The target is a DUF86 domain-containing protein from Verrucomicrobiaceae, and the sequence used here may be one domain of it. DUF86 is a family label given before any function was known; some of its members have since been recognised as toxins of bacterial toxin–antitoxin pairs.

Target sequence: MKPARGDSSRLQDILEAIEAIERHPVKDRPAFDSDELLRFFVLKHIEILGEAIFKLSTELKDRHPQVPWNKVEKTRHILVHDYFDVNWDIVWRIMEQHLPSLKHEVQKVMKFEGFKSA

The site lies mostly on helices. Its greasy part is formed by the target's L37, L38, F40, F41 and I48, with Y83 nearby and K44 and H45 among them. Around this lie charged groups: acidic D13, E16, E19, D35 and E36, and basic K2, R5, R10, R23 and K55. A binder therefore has to cover a nonpolar surface and match charges at its rim.

The binder is a minibinder of 83 residues, and it starts from this sequence.

Starting binder: SEERERLERLIELLSSANPRNLRSIVYFALSYLELTGRLSPRFEGDLRGLDSMSEEELEELFDEIIEELERMVEEEEEEEEEE

The two are predicted to dock like this:
């Protein structure tokens, strides 16, 4: 019987989604606005990391209340209800202002919990 | 051409995918192709059935998507050279 470590895998999914976005950096907001493929890529990876946050255990989130788990998760729901109504200001703000600190906090959580980063 | 460059960029983005996120990256690819009018009719059922696919089915579908995109790139290159 193979043990399932849901929180470890979900934290890794968050980091991997952020790293996917980081591998394709966007220089500034005009570049973001003009690159349909890349901004859709960013949107979908924010969706992925938001889903991973949703699936994290309540116990894990309660141990690390300094991480804004709900902020990113709730923004994901707004972003993905209807592609034609996407607020690209919010997507850009999440990418530029929130993902770097989220990455840092999740790495600290992984270390605190004794999970290995891949 | 702009079309060839977009297809090459799409292949590059998909090739950077983490295997643990395969269902999500395939969803991204098919959704993008559908949104932009590039989705081949042969993949339309796959987009609807994606949530029920096994990991093996996802791997096969991913390979098929990459092969189709590479074919599209090759066709764009051939058309540019013949003109």
């Amino acid at each position: 019987m193979k043990p399932a470590r849901g929180d470890s895998s979900r934290l890794q999914d968050i980091l991997e989604a952020i790293e996917a976005i980081e591998r394709h950096p966007v220089k500034d907001r005009p570049a973001f606005d003009s690159d349909e493929l890349l901004r859709f890529f960013v949107l979908k990876h924010i969706e992925i990391l938001g889903e991973a946050i949703f699936k994290l255990s309540t116990e894990l989130k309660d141990r690390h209340p300094q991480v804004p788990w709900n902020k990113v998760e709730k923004t994901r729901h707004i972003l993905v209800h209807d592609y034609f109504d996407v607020n690209w200001d919010i997507v850009w703000r999440i990418m530029e202002q929130h993902l770097p600190s989220l990455k840092h906090e999740v790495q600290k959580v992984m270390k605190f919990e004794g999970f290995k980063s891949a | 051409s702009e079309e060839r460059e977009r297809l090459e960029r799409l292949i590059e983005l998909l090739s950077s995918a983490n295997p643990r996120n395969l269902r999500s990256i395939v969803y991204f690819a098919l959704s993008y192709l559908e949104l932009t009018g590039r989705l081949s009719p042969r993949f339309e059922g796959d987009l609807r059935g994606l949530d029920s696919m096994s990991e093996e089915e996802l791997e096969e579908l991913f390979d098929e998507i990459i092969e189709e995109l590479e074919r599209m790139v090759e066709e764009e290159e051939e058309e540019e050279e013949e003109e």

In the starting model, the binder's helix 1 sets L10 and L13 against the target's L37, while R6 and R9 form salt bridges with E36 and D35. Helix 2 brings Y27, F28, S31, Y32 and L35 to the surface around F40 and K44. No binding has been measured for any design here: structures and outcomes alike are computed.

The first mutant is L13M, in the middle of helix 1. It is more likely to bind than the starting design, by the model, and becomes the parent. L13 rests on the target's H24, L37 and F41; M13 keeps all three and also reaches L38. A plausible reason is that methionine's longer, flexible side chain covers more of the nonpolar surface.

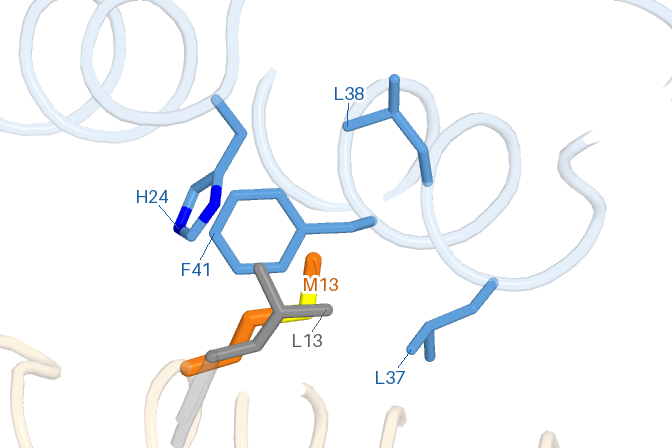
L13M, with the old side chain in gray, the new one in orange, and the target's H24, L37, L38 and F41 in blue. In every panel, a dashed line is a polar contact in that particular model; a bond that most other predictions lack is treated as absent in the text.

Next comes Y27L, on helix 2. Predicted binding is essentially unchanged, so the parent stays. Y27 packs against the target's K44, and L27 does the same while adding I48. The binder also shifts, and M13 loses its contact with L38. Perhaps the extra nonpolar contact at one position is offset by the loss at the other.

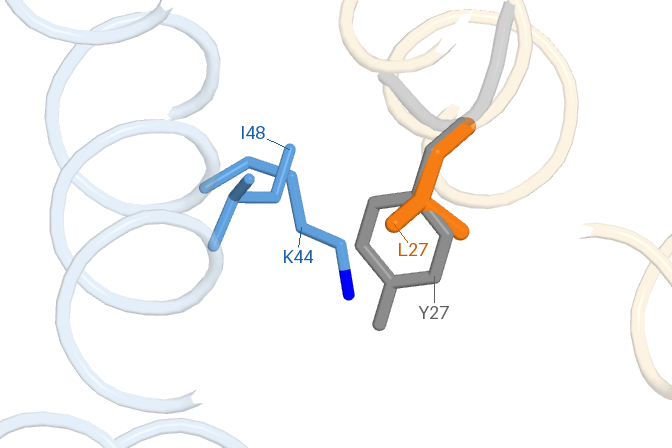
Y27L beside the target's K44 and I48, with the old binder laid onto the new pose.

N18P changes the loop between helices 1 and 2. Predicted affinity is higher, and the mutant replaces the parent. N18 hydrogen-bonds to the target's E16; P18 cannot do so with its side chain and instead rests against the target's R23. The binder shifts again, with its own R20 now pairing with E19 rather than D13. Proline restricts the backbone, so a steadier loop may be what helps, though the contacts alone don't establish it.

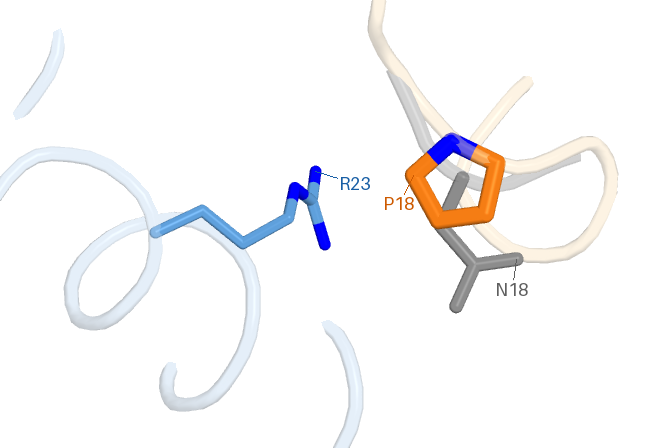
N18P beside the target's R23, with the old binder laid onto the new pose.

Two changes arrive together in R9M and D51Q, on helices 1 and 3. The mutant is less likely to bind, by the model, and is dropped. R9 pairs with the target's D35 and lies on L37; M9 gives up the charge pairing for nonpolar contacts with H24, L37, L38 and F41. D51 forms salt bridges with the target's R5, R10 and K55, whereas Q51 holds no lasting contact. The lost charge pairs probably matter, but the whole pose differs and the two changes can't be separated.

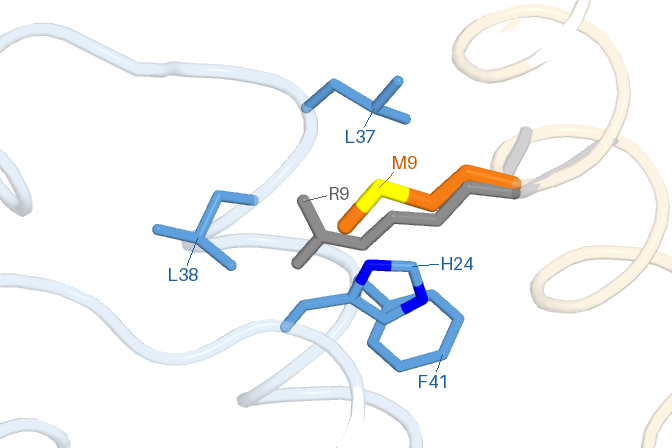
R9M beside the target's H24, L37, L38 and F41, with the old binder laid onto the new pose.

Another pair, Y27D with E55P, leaves the modelled interaction about as strong as before, and the parent is kept. In this parent, Y27 touches the target's K44 and I48 and hydrogen-bonds to E47. D27 still touches K44 and I48, but trades that hydrogen bond for a salt bridge with K44. Residue 55, on helix 4, has no lasting target contact before or after. The gain of one polar interaction may simply balance the loss of another.

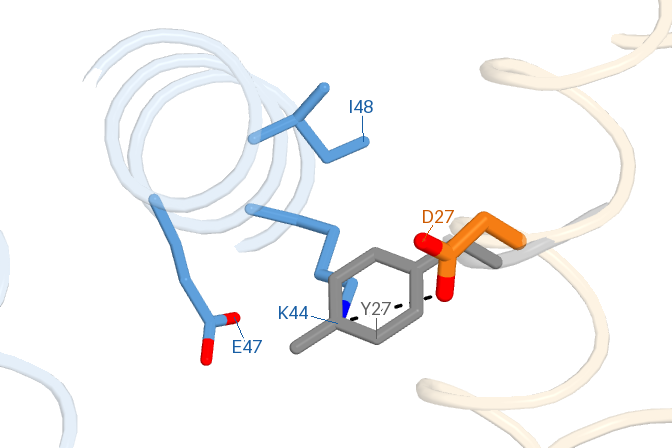
Y27D beside the target's K44, E47 and I48.

R20N, in the loop after helix 1, also makes little difference to predicted binding, and the parent remains. R20 lies on the target's E16 and pairs with E19, but it also sits near the like charge of the target's R23. N20 has no charge and only grazes E16, E19 and A118. One reading is that the lost attraction is partly repaid by relief from that repulsion.

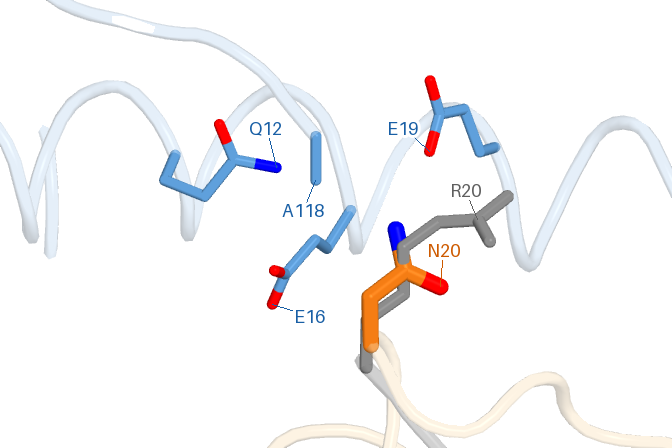
R20N beside the target's Q12, E16, E19 and A118.

In the mutant R9D with S52K, predicted binding is greatly reduced, and the parent stands. R9 is the partner of the target's D35 and also covers L37. D9 would place a negative charge where the parent has a positive one facing D35, so repulsion is a likely contributor. S52, on helix 3, contacts the target's K2 through its backbone, and K52 brings a positive side chain close to that lysine. The model gives no dependable placement for this mutant, so its contacts can't be compared, nor can the blame be divided.

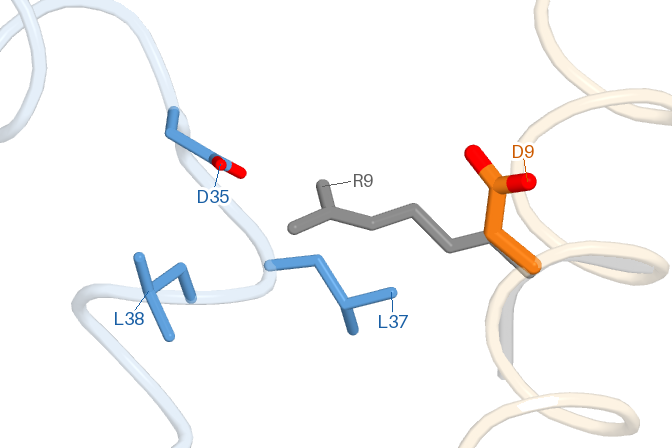
R9D beside the target's D35, L37 and L38, with the variant laid onto the earlier design's pose.

N21G and Y27N are tried together, one in the loop and the other on helix 2. The modelled interaction gets much stronger, and this mutant becomes the parent. N21 hydrogen-bonds to the target's R23 and to the backbone of E16; G21 keeps only a light touch on E16. Y27 contacts K44 and I48 and hydrogen-bonds to E47, while N27 keeps only I48. Elsewhere, the binder's S31 gains a hydrogen bond to K44. On balance these contacts don't explain so large a gain. Glycine's flexibility may let the loop fit better, but neither change has been isolated.

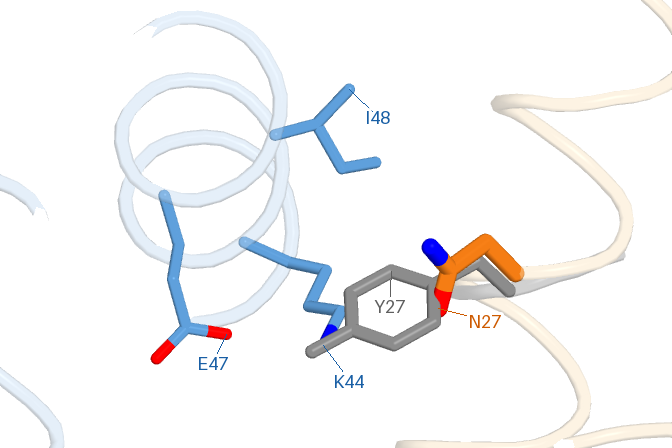
Y27N beside the target's K44, E47 and I48.

F28R puts a charged residue at the centre of helix 2's contact face. It is far less likely to bind, by the model, and the parent is retained. F28 lies against the target's L37, F40, F41, K44 and H45. For R28 the predicted pose is too uncertain to read contacts from. The likely problem is a positive charge in a largely nonpolar setting, with the target's K44 close by.

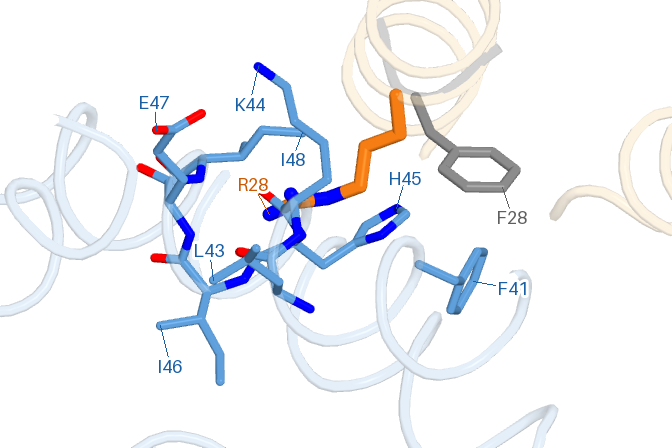
F28R beside the target's F41, L43, K44, H45, I46, E47 and I48, with the variant laid onto the earlier design's pose.

F28L tests a milder replacement at the same position. Even so, predicted affinity is much lower, and the parent is unchanged. L28 keeps F40, F41, K44 and H45 but no longer reaches L37, although the binder's L10 now does. Leucine is nonpolar too, so greasiness alone seems insufficient; phenylalanine's larger, aromatic ring is probably what this spot needs.

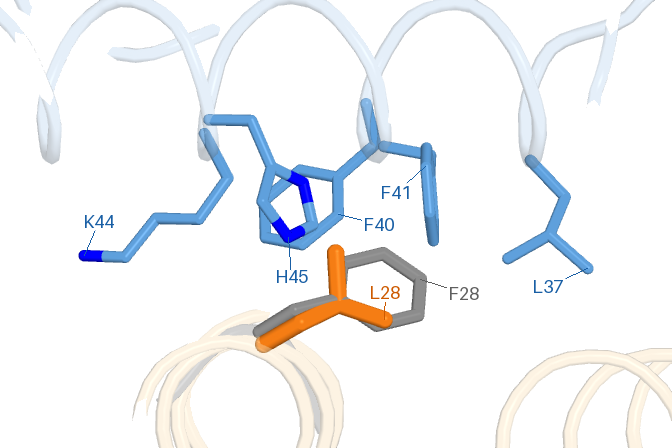
F28L beside the target's L37, F40, F41, K44 and H45.

With S52G, on helix 3, predicted binding holds level, and the parent carries on. Residue 52 hydrogen-bonds to the target's K2 through its backbone, and G52 makes the same bond. Removing the side chain leaves that contact intact, which probably accounts for the small effect.

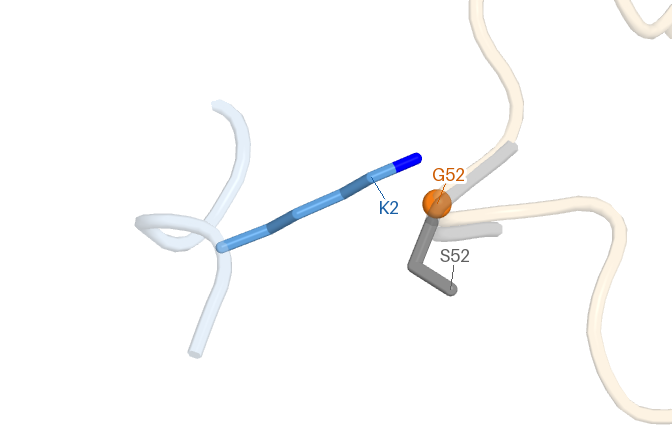
S52G beside the target's K2.

M13L restores the original leucine on helix 1. Against the current parent it is predicted to bind about equally well, so M13 stays. Both side chains touch the target's H24, L37 and F41. M13 no longer has the L38 contact seen when it was introduced, which may be why the two residues now look interchangeable.

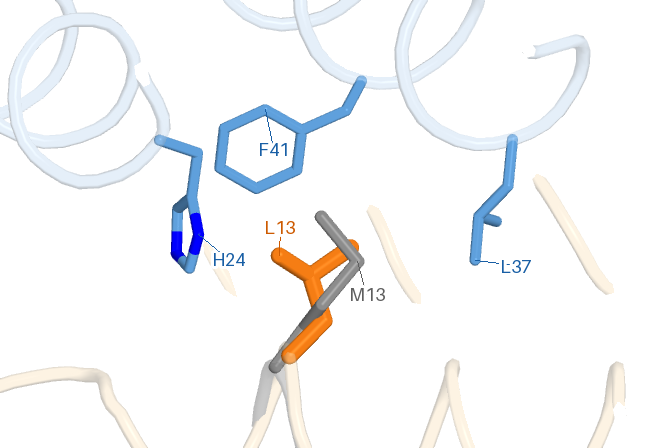
M13L beside the target's H24, L37 and F41.

S31M, on helix 2, is predicted to weaken binding, and the parent is kept. S31 lies on the target's F40 and K44 and hydrogen-bonds to K44. M31 touches both and adds Y83, but it loses the hydrogen bond. More nonpolar contact doesn't pay here, perhaps because a small polar residue suits K44 better than a bulky greasy one.

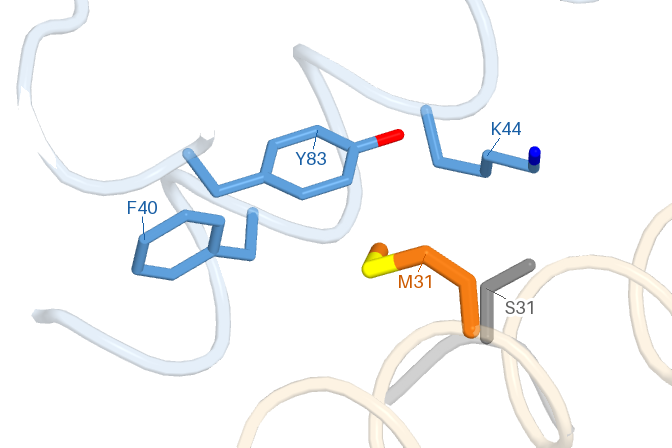
S31M beside the target's F40, K44 and Y83.

S52D returns to helix 3, this time adding a negative charge. Predicted binding is no different, to any useful degree, and the parent stays. D52 keeps the backbone hydrogen bond to the target's K2, but its side chain forms no salt bridge there. An acid near a lysine might be expected to help; without a charge pair in the model, little seems to be gained.

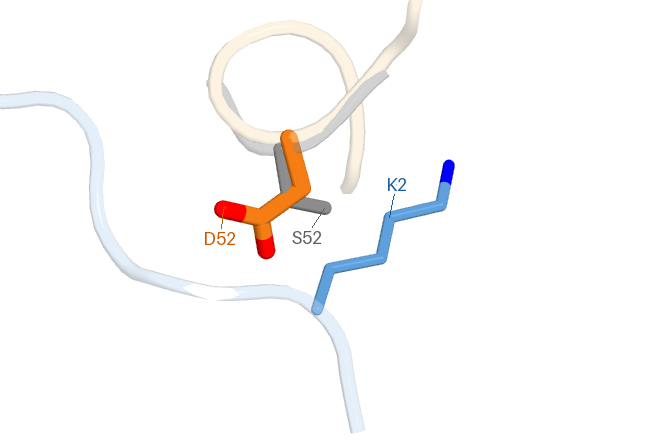
S52D beside the target's K2.

R23N, at the start of helix 2, makes the modelled interaction weaker, and it isn't carried forward. The binder's R23 lies against the target's R5 despite their like charges, whereas N23 has no lasting contact. The binder's E57 also loses its salt bridge with K2. Removing a repulsion might have been expected to help, so the lost packing may matter more, but the contacts don't settle it.

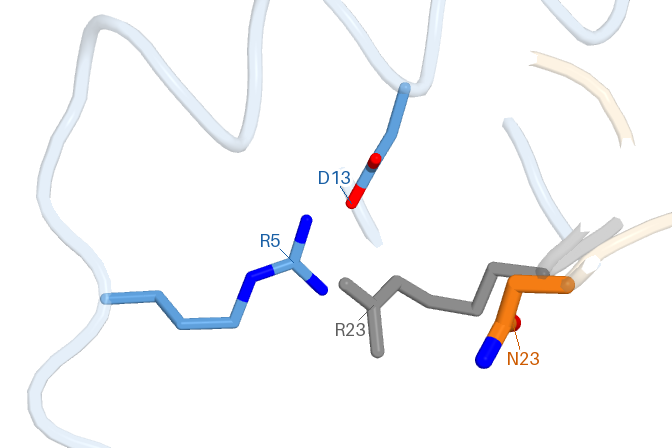
R23N beside the target's R5 and D13.

Y32M, on helix 2, is paired with S54T, in a loop. Predicted binding drops sharply, and the parent remains. Y32 covers the target's L37 and F40, while M32 keeps only F40. S54 makes just a slight contact with K2, and T54 makes none that lasts. Losing the aromatic ring is the likelier cause, though the pair was never split.

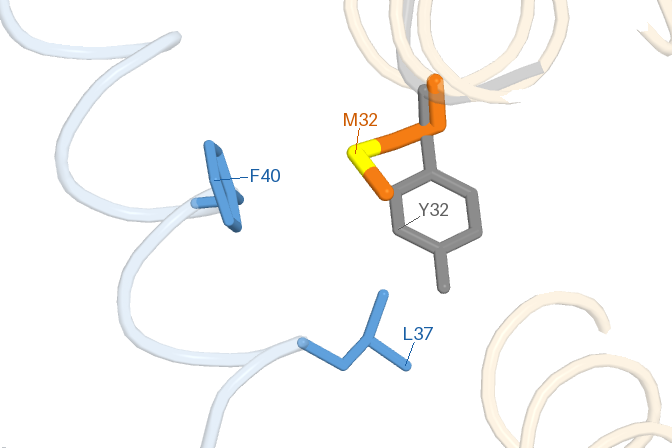
Y32M beside the target's L37 and F40.

L35F enlarges a nonpolar residue farther along helix 2. The model sees no real change in binding, and the parent is kept. L35 touches the target's F40 and Y83; F35 keeps both and adds F84. Leucine may already fill this spot well enough that a larger ring brings little more.

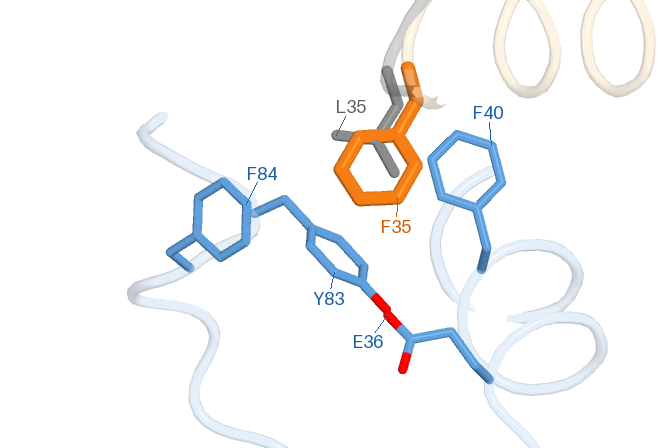
L35F beside the target's E36, F40, Y83 and F84.

The best design is therefore the parent that carries L13M, N18P, N21G and Y27N. Its predicted binding is far better than that of the starting design, and its modelled interface is confident.

Final binder: SEERERLERLIEMLSSAPPRGLRSIVNFALSYLELTGRLSPRFEGDLRGLDSMSEEELEELFDEIIEELERMVEEEEEEEEEE

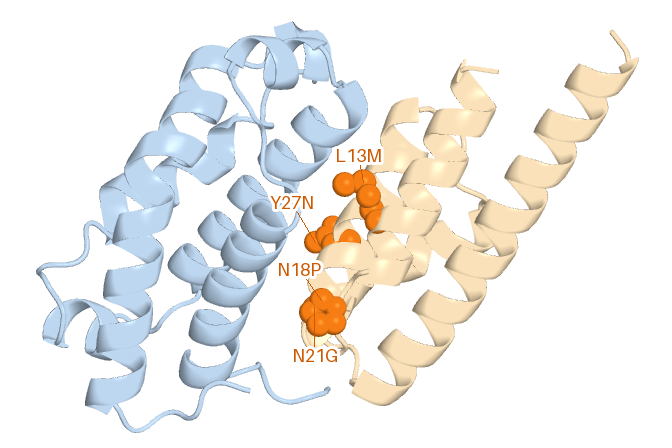
The whole final complex, with the target in pale blue, the binder in pale orange, and the side chains that differ from the start as orange spheres.

Taken together, the predictions favor a binder whose helix 2 supplies the core of the interface. Position 28 should be phenylalanine, set among the target's L37, F40, F41, K44 and H45: both arginine and leucine cost a great deal there. An aromatic residue also looks right at 32, over L37 and F40, though that evidence comes from a paired change. Position 31 favors small, polar serine beside K44 over methionine, while 35 accepts either leucine or phenylalanine against F40 and Y83.

On helix 1, position 13 needs a flexible or branched nonpolar side chain against H24, L37 and F41; methionine helped at first, but leucine later did as well. Arginine at 9 suits the acidic D35, and aspartate at 51 suits the basic R5, R10 and K55. Both are best kept, although each was changed only alongside another residue. The binder's R23 is also worth keeping, despite its closeness to the target's R5.

The loop between helices 1 and 2 favors proline at 18 and tolerates asparagine in place of arginine at 20. Glycine at 21 and asparagine at 27 belong to a strongly favored pair, but their separate shares are unknown; leucine at 27, and aspartate there alongside a second change, made little difference in earlier parents. At 52, where the backbone makes the contact, serine, glycine and aspartate serve equally well. What to avoid is charge in the greasy centre, an acid facing D35, and the assumption that more contacts always mean stronger predicted binding.